# Tuning a nanobody against a Legionella sensory box histidine kinase/response regulator

The surface this nanobody covers is a patch of helices and an adjoining loop, with exposed hydrophobic side chains lying among charged and polar ones. It belongs to a Legionella sensory box histidine kinase/response regulator, and the sequence here may be just one domain of that protein.

Target: MKILIMDDSATARALFKACFRNKPNYEIIEAKQINEALEKAKMNQMDLIVLDYNMPDLTGSEVAQIMKKNGVKGQFVLLTANTQQSVIDEAKALGFLDVIEKPISPESIDSLLARLT

Starting nanobody: QVQLVESGGGMVQPGGSLRLSCAASGFTIYDYIMSWVRRAPGKGPEWVSWIIARVGYTLYADSVKGRFTISRDNAKNTLYLQMNSLKPEDTALYYCARISNPKSGEDYWGQGTQVTVSS

A model of the two together, with the target as the first chain:
């Protein structure tokens, strides 16, 4: 199972990957910018696309809109420290599978993966 | 009422340049992802460029990268596409598009402007 994580923070990407340390069936593919994410999603069909909401020049919701128009398939998940209802409503309207509160944990990842089965 | 009106198309020889314009009314482009889409004869739509109008962040399809430049003027509510080093494969009907978001619900397209590149 291939999972793309897009976050401009190297620390956030490292924490995400650490949650999969004992899960060898999942391949984690990293991107810090939308151009990189699109390129990697063209090279590999992703089962899950995990997007950070707050990035310097664009939001995870905007990234998802652009990726979908570029033919990227897969389930989209939003990571956010901001769990205000407006963010949750935006994600629902765009068809995100889930919105996960940062900081992420092995427990939140296990819960997410259980929803994929 | 939402309207997108494209202009600036025409006939040009290979290697030439054209500048397309898109006048938007009934909404503020600042709030949207705007795009240029082209449809060549007998082919489906190809999304060639995007701009996030509030910040000016741009993206390009590989087929046009380095040759086309998308831009906007938020004050004039207008989108632009500068097309340089044109090739016969760039021949298409070019549309200005407003990309759907949670508020809008659907993509909006203009009538298109024809670009023909032939020797």

All structures and binding effects below are computed estimates, still to be confirmed at the bench. Numbering runs sequentially along each chain and follows no antibody scheme. Each mutant is built on and compared with the reference, meaning the best design so far.

## 1. L59→Y

Binder L59, in CDR2, rests against target I34. What L59→Y is predicted to do to binding is weaken it, so the starting design remains the reference. The mutant cannot be placed reliably on the target. A tyrosine ring may be too bulky for the space leucine fills.

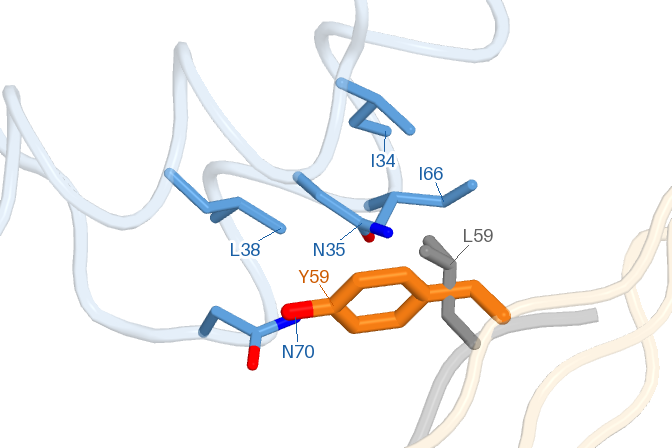
L59→Y, with the old side chain in gray, the new one in orange, and target I34, N35, L38, I66 and N70 in blue. Here and below, any dashes link polar atoms that lie close in one sampled model; the description keeps to bonds found in a majority of the models.

## 2. I33→L and D107→L

Binder I33, in CDR1, touches target E62, Q65 and I66, while D107, in CDR3, forms a salt bridge with target K69. Flagging I33→L with D107→L: the prediction is far looser binding than the reference. No dependable binding geometry emerges. Leucine cannot replace the charge pairing, which makes D107→L a suspect, but this mutant does not separate the changes.

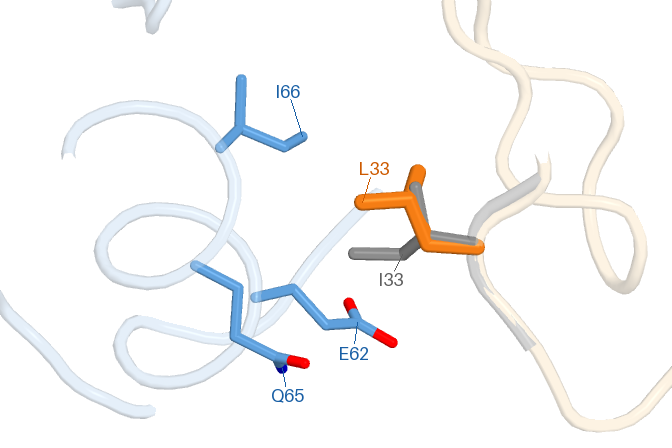
I33→L, overlaid on the earlier design's pose, beside target E62, Q65 and I66.

## 3. P102→A

Binder P102, in CDR3, lies against target E90, A93 and L94. If I had to sum up the prediction for P102→A in a word, it'd be better, and this becomes the reference. Alanine keeps only the E90 contact, so extra packing does not explain the gain. Removing proline's backbone constraint may let CDR3 settle more comfortably.

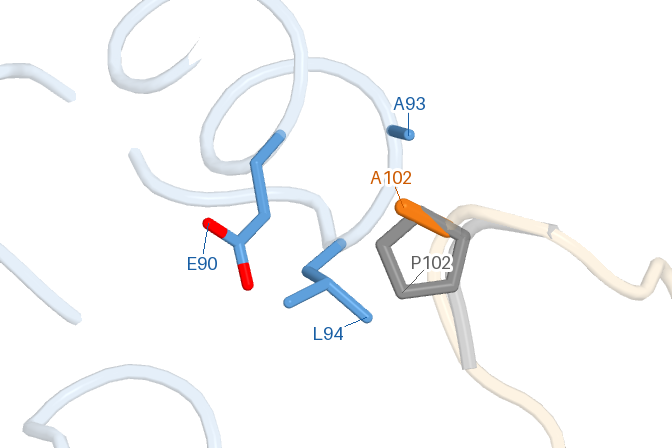
P102→A beside target E90, A93 and L94.

## 4. I52→F

Binder I52, in CDR2, nestles against target L58, E62 and I66. Note that I52→F is expected to weaken the complex greatly, so isoleucine stays. The nanobody's placement becomes uncertain. Both side chains are hydrophobic, so the likely problem is fitting a large, rigid ring into a snug spot.

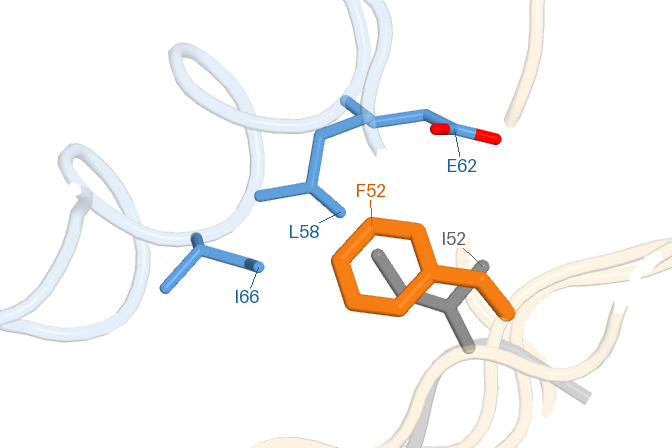
I52→F among target L58, E62 and I66.

## 5. D107→Y

Binder D107 pairs its negative charge with target K69. What D107→Y does to predicted binding is weaken it sharply, and the reference stands. No convincing complex is modelled. Tyrosine removes the charge and adds bulk, and together with mutant 2 this suggests that the salt bridge matters.

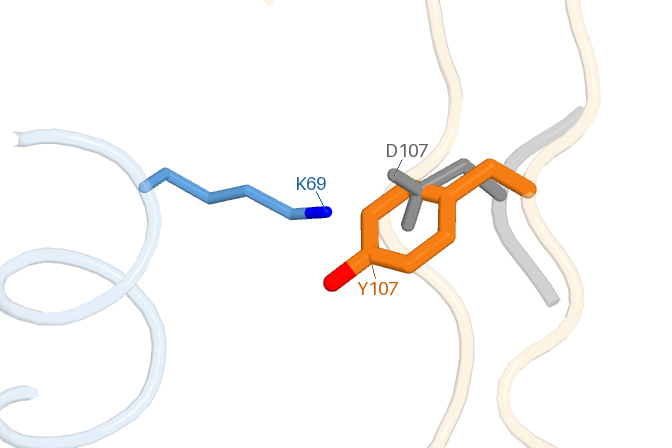
D107→Y, overlaid on the earlier design's pose, near target K69.

## 6. R54→K

Binder R54, in CDR2, makes a salt bridge with target E62. Flagging R54→K: it is expected to bind far more loosely than the reference, and is dropped. Its position on the target is unresolved. Lysine keeps the positive charge, so arginine's longer reach and broad hydrogen-bonding tip are probably what suit this site.

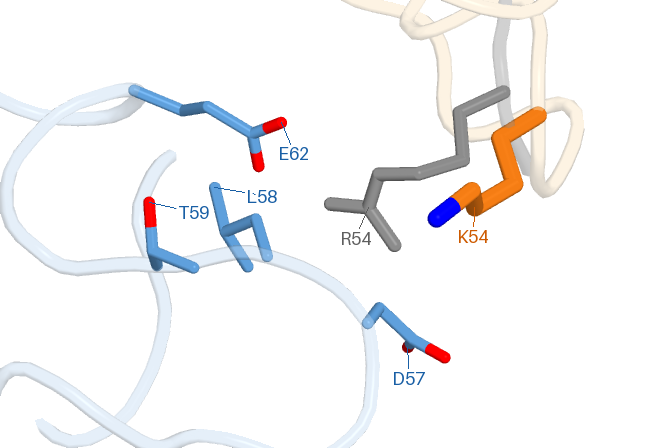
R54→K near target D57, L58, T59 and E62.

## 7. R54→H and L59→I

In the reference, binder R54 pairs with target E62, and binder L59 touches target I34, L38 and I66. My short summary of the prediction for R54→H with L59→I is far worse, so neither is kept. There is no trustworthy pose to inspect. A short, mostly neutral histidine probably cannot maintain the salt bridge, though isoleucine's different branching could also contribute.

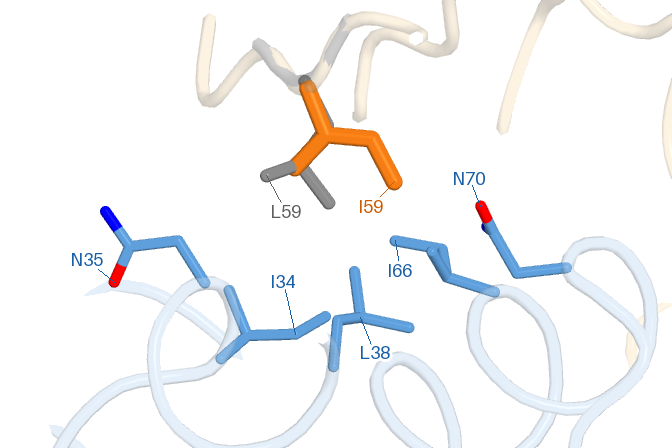
L59→I, overlaid on the earlier design's pose, near target I34, L38 and I66.

## 8. Y57→W, N101→D and A102→E

Binder Y57, in CDR2, lies against target I34 and D57. In CDR3, N101 grazes target Q65 and L94, and A102 meets target E90. Note that Y57→W, N101→D and A102→E together are expected to weaken the complex severely, leaving the reference in place. The modelled arrangement is unreliable. New negative charge near target E90 and a larger ring at binder position 57 are both plausible causes.

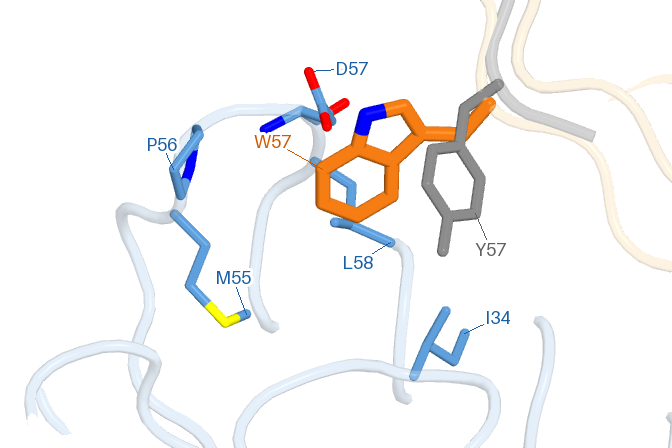
Y57→W, overlaid on the earlier design's pose, near target I34, D57 and L58.

## 9. W50→Y

Binder W50, in CDR2, leans on target K69 and N70. What W50→Y does to computed binding is strengthen it, and it joins P102→A in the reference. Tyrosine sits against target I66 and K69, while binder Y57 picks up target L58. The smaller ring may allow neighboring parts of CDR2 to seat more closely.

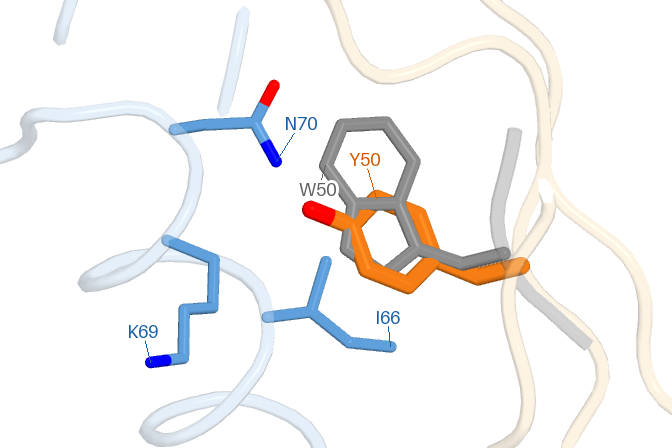
W50→Y beside target I66, K69 and N70.

## 10. Y57→H

Binder Y57 now spans target I34, D57 and L58. Flagging Y57→H: it is predicted to be looser than the reference, so tyrosine stays. Histidine retains only the contact with target D57. Its smaller, more polar ring probably covers the hydrophobic I34 and L58 poorly.

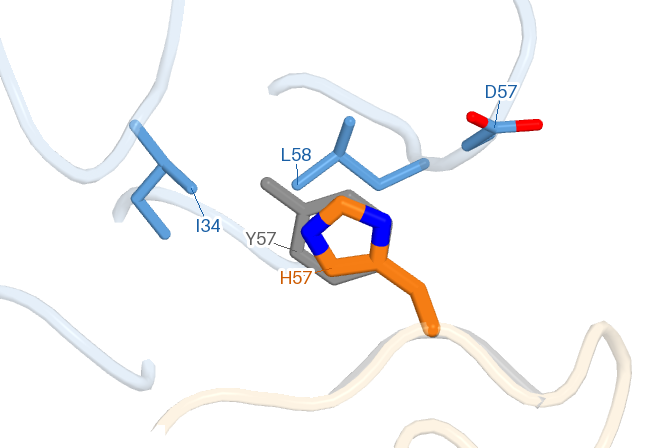
Y57→H beside target I34, D57 and L58.

## 11. I52→V and S100→R

Binder I52 contacts target L58 and E62, while S100, in CDR3, only brushes target Q65 and K69. In a word, the prediction for I52→V with S100→R is better, and both enter the reference.

Valine keeps target L58 but loses E62, and binder I33 loses target Q65. Arginine hydrogen-bonds to the backbone of target A93. That bond may outweigh the lost packing, although the pair alone cannot settle the credit.

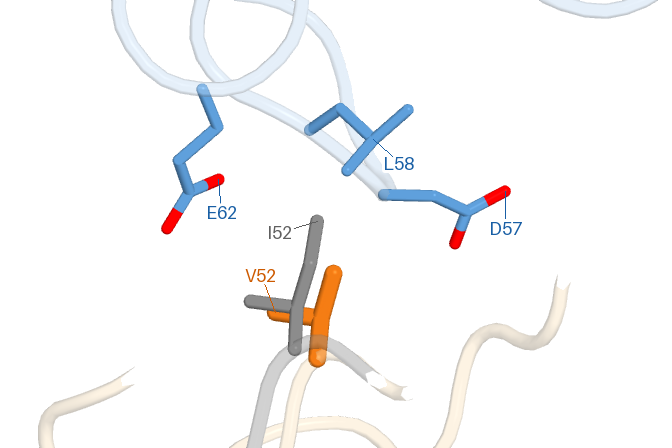
I52→V near target D57, L58 and E62.

## 12. Y50→W and V52→I

Binder Y50 touches target I66 and K69 and hydrogen-bonds to N70, while binder V52 touches target L58. Note that Y50→W with V52→I is expected to leave the complex about as stable as before, so the reference is unchanged.

Tryptophan rests on target I66 and N70, and isoleucine regains target E62. The N70 hydrogen bond disappears, as does binder Y57's contact with target L58. These gains and losses may roughly cancel.

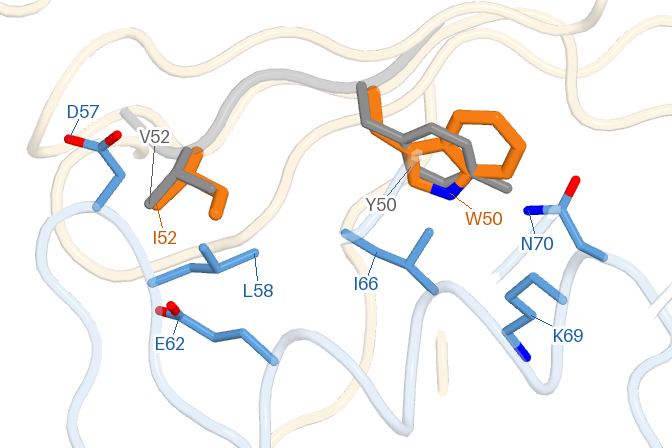
Y50→W and V52→I near target L58, E62, I66, K69 and N70.

## 13. R100→S

Binder R100 hydrogen-bonds to the backbone of target A93. What R100→S is predicted to do to binding is weaken it, so arginine stays. Serine merely skims target Q65 and K69. Binder I33 regains target Q65, but framework W47 loses target K69. This isolated reversal points to arginine as the useful change in mutant 11, probably because it can reach the target backbone.

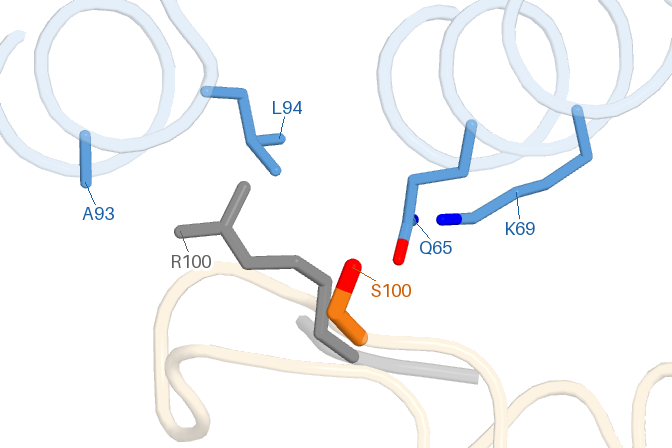
R100→S near target Q65, K69, A93 and L94.

## 14. R54→K and N101→P

Binder R54 bridges to target E62, and binder N101 has a glancing contact with target L94. Flagging R54→K with N101→P: computed binding is far looser than the reference, and both are dropped.

Lysine finds no lasting partner, proline just grazes target Q65, and binder R100 loses its bond to target A93. R54→K is already damaging alone in mutant 6, and proline may add to the cost by reshaping CDR3.

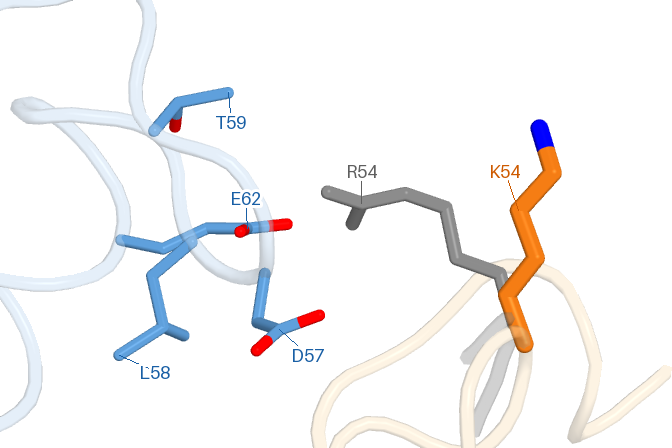
R54→K beside target D57, L58, T59 and E62.

## 15. Y50→W, V52→I and V55→T

Binder Y50 contacts target I66 and K69 and hydrogen-bonds to N70. Also in CDR2, V52 touches target L58, and V55 scarcely reaches target D57. If I had to sum up the prediction for Y50→W, V52→I and V55→T, it'd be far better. This is the new reference.

Tryptophan sits on target I66, and isoleucine on target L58 and E62. Threonine presses against target D57 and hydrogen-bonds to its backbone. Since the other two changes are neutral together in mutant 12, V55→T appears to make the difference. Threonine is about valine's size but carries a hydroxyl, which suits an accessible loop backbone.

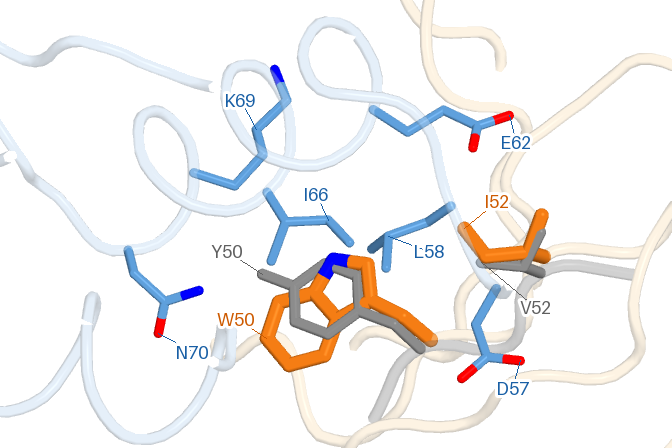
Y50→W and V52→I near target D57, L58, E62 and I66.

## 16. I33→L and A53→V

Binder I33 lies against target E62 and I66, while A53, in CDR2, has no consistent target partner. Note that I33→L with A53→V is expected to leave binding essentially unchanged, so neither is adopted.

Leucine keeps the same partners, and valine remains unengaged. Binder I99 gains target Q65 and binder R100 gains target L94, without evident benefit. Leucine's apparent acceptability here makes D107→L the likelier culprit in mutant 2.

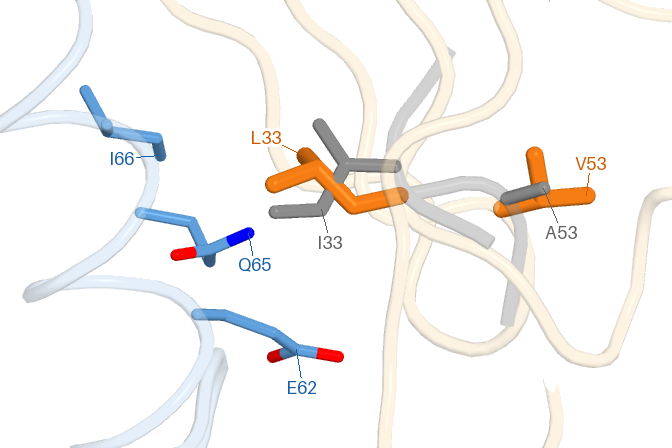
I33→L and A53→V, shown with target E62, Q65 and I66.

## 17. I33→N and W50→I

Binder I33 and W50 both cover target I66, and I33 also meets target E62. What I33→N with W50→I does to predicted binding is weaken it drastically, and the reference holds. No credible docking arrangement results. Making one side chain polar and shrinking the other probably strips hydrophobic cover from I66, though their shares are unknown.

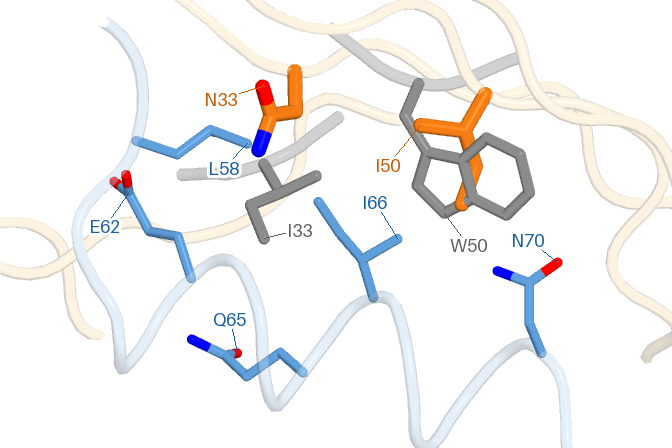
I33→N and W50→I near target L58, E62, Q65, I66 and N70.

## 18. N101→D

Binder N101 makes only light contact with target L94. Flagging N101→D: it is modelled as looser than the reference, so asparagine stays. Aspartate touches L94 just as lightly, so the contacts do not explain the loss. A negative charge may be unwelcome near hydrophobic L94 and acidic E90 on the target, which would also fit mutant 8.

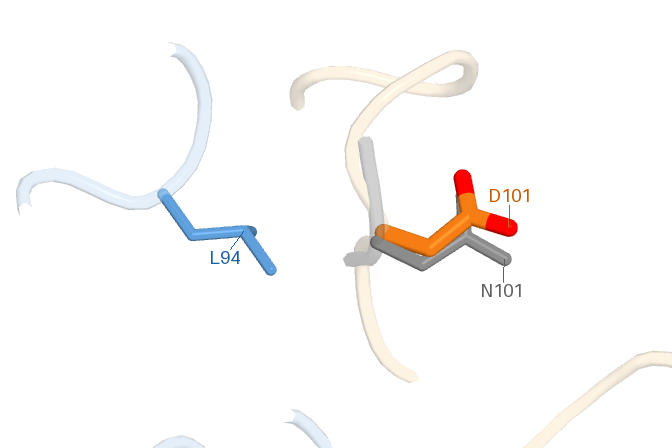
N101→D beside target L94.

## 19. I33→H, W50→T and A102→V

Binder I33 touches target E62 and I66, binder W50 shares I66, and binder A102 meets target E90. Summed up briefly, the prediction for I33→H, W50→T and A102→V is far worse, and none is carried forward. The mutant has no well-defined placement. Poorer hydrophobic cover over target I66 would echo mutant 17, but crowding from the new valine is also possible.

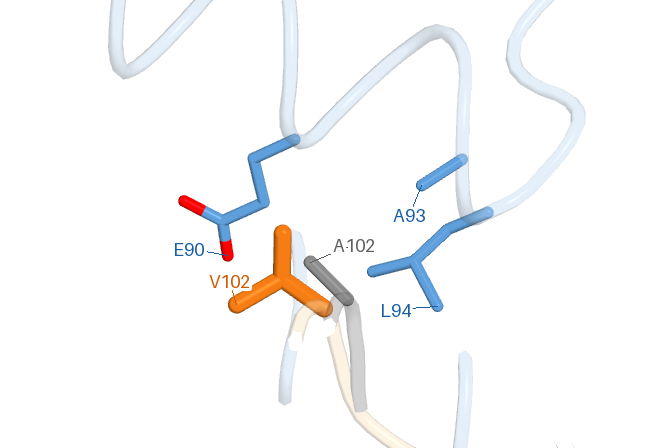
A102→V, overlaid on the earlier design's pose, near target E90, A93 and L94.

## The overall best design

Mutant 15 ranks highest, with a confidently modelled interface and far better predicted binding than the start. Its net changes are V55→T, S100→R and P102→A, since positions 50 and 52 return to their starting residues.

Final nanobody: QVQLVESGGGMVQPGGSLRLSCAASGFTIYDYIMSWVRRAPGKGPEWVSWIIARTGYTLYADSVKGRFTISRDNAKNTLYLQMNSLKPEDTALYYCARIRNAKSGEDYWGQGTQVTVSS

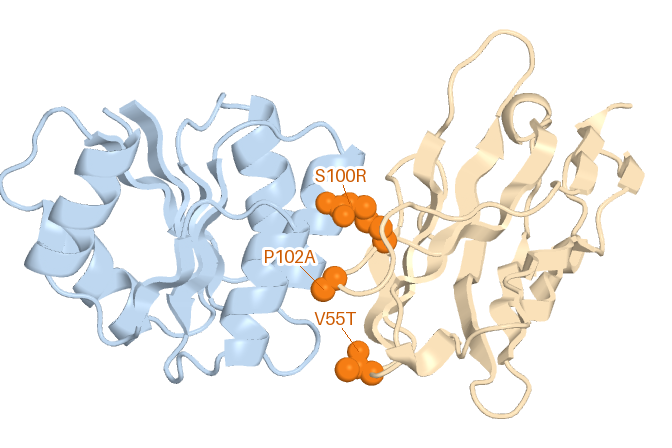
The whole final complex, with the target in pale blue, the binder in pale orange, and the V55→T, S100→R and P102→A side chains as orange spheres.

## What this target wants from a binder

The predictions favor close-fitting hydrophobic cover over target I34, L58 and I66. On the binder, that means isoleucine or leucine at 33, tryptophan or tyrosine at 50, isoleucine or valine at 52, tyrosine at 57 and leucine at 59. Framework W47 adds packing against target K69, although no mutant tests it.

Around that patch, they favor specific polar partners: binder R54 for target E62, binder D107 for target K69, and binder T55 for the backbone of target D57. In CDR3, alanine is preferred to proline at 102 and asparagine to aspartate at 101. Arginine beats serine at 100, though its bond to target A93 is not a clear feature of the final complex.

On these predictions, avoid swapping binder R54 even for lysine, removing the charge at 107, putting aromatic rings at 52 or 59, or shrinking Y57 to histidine. Polar residues at 33 combined with small ones at 50 also fare badly, and added negative charge around 101 and 102 looks unfavorable.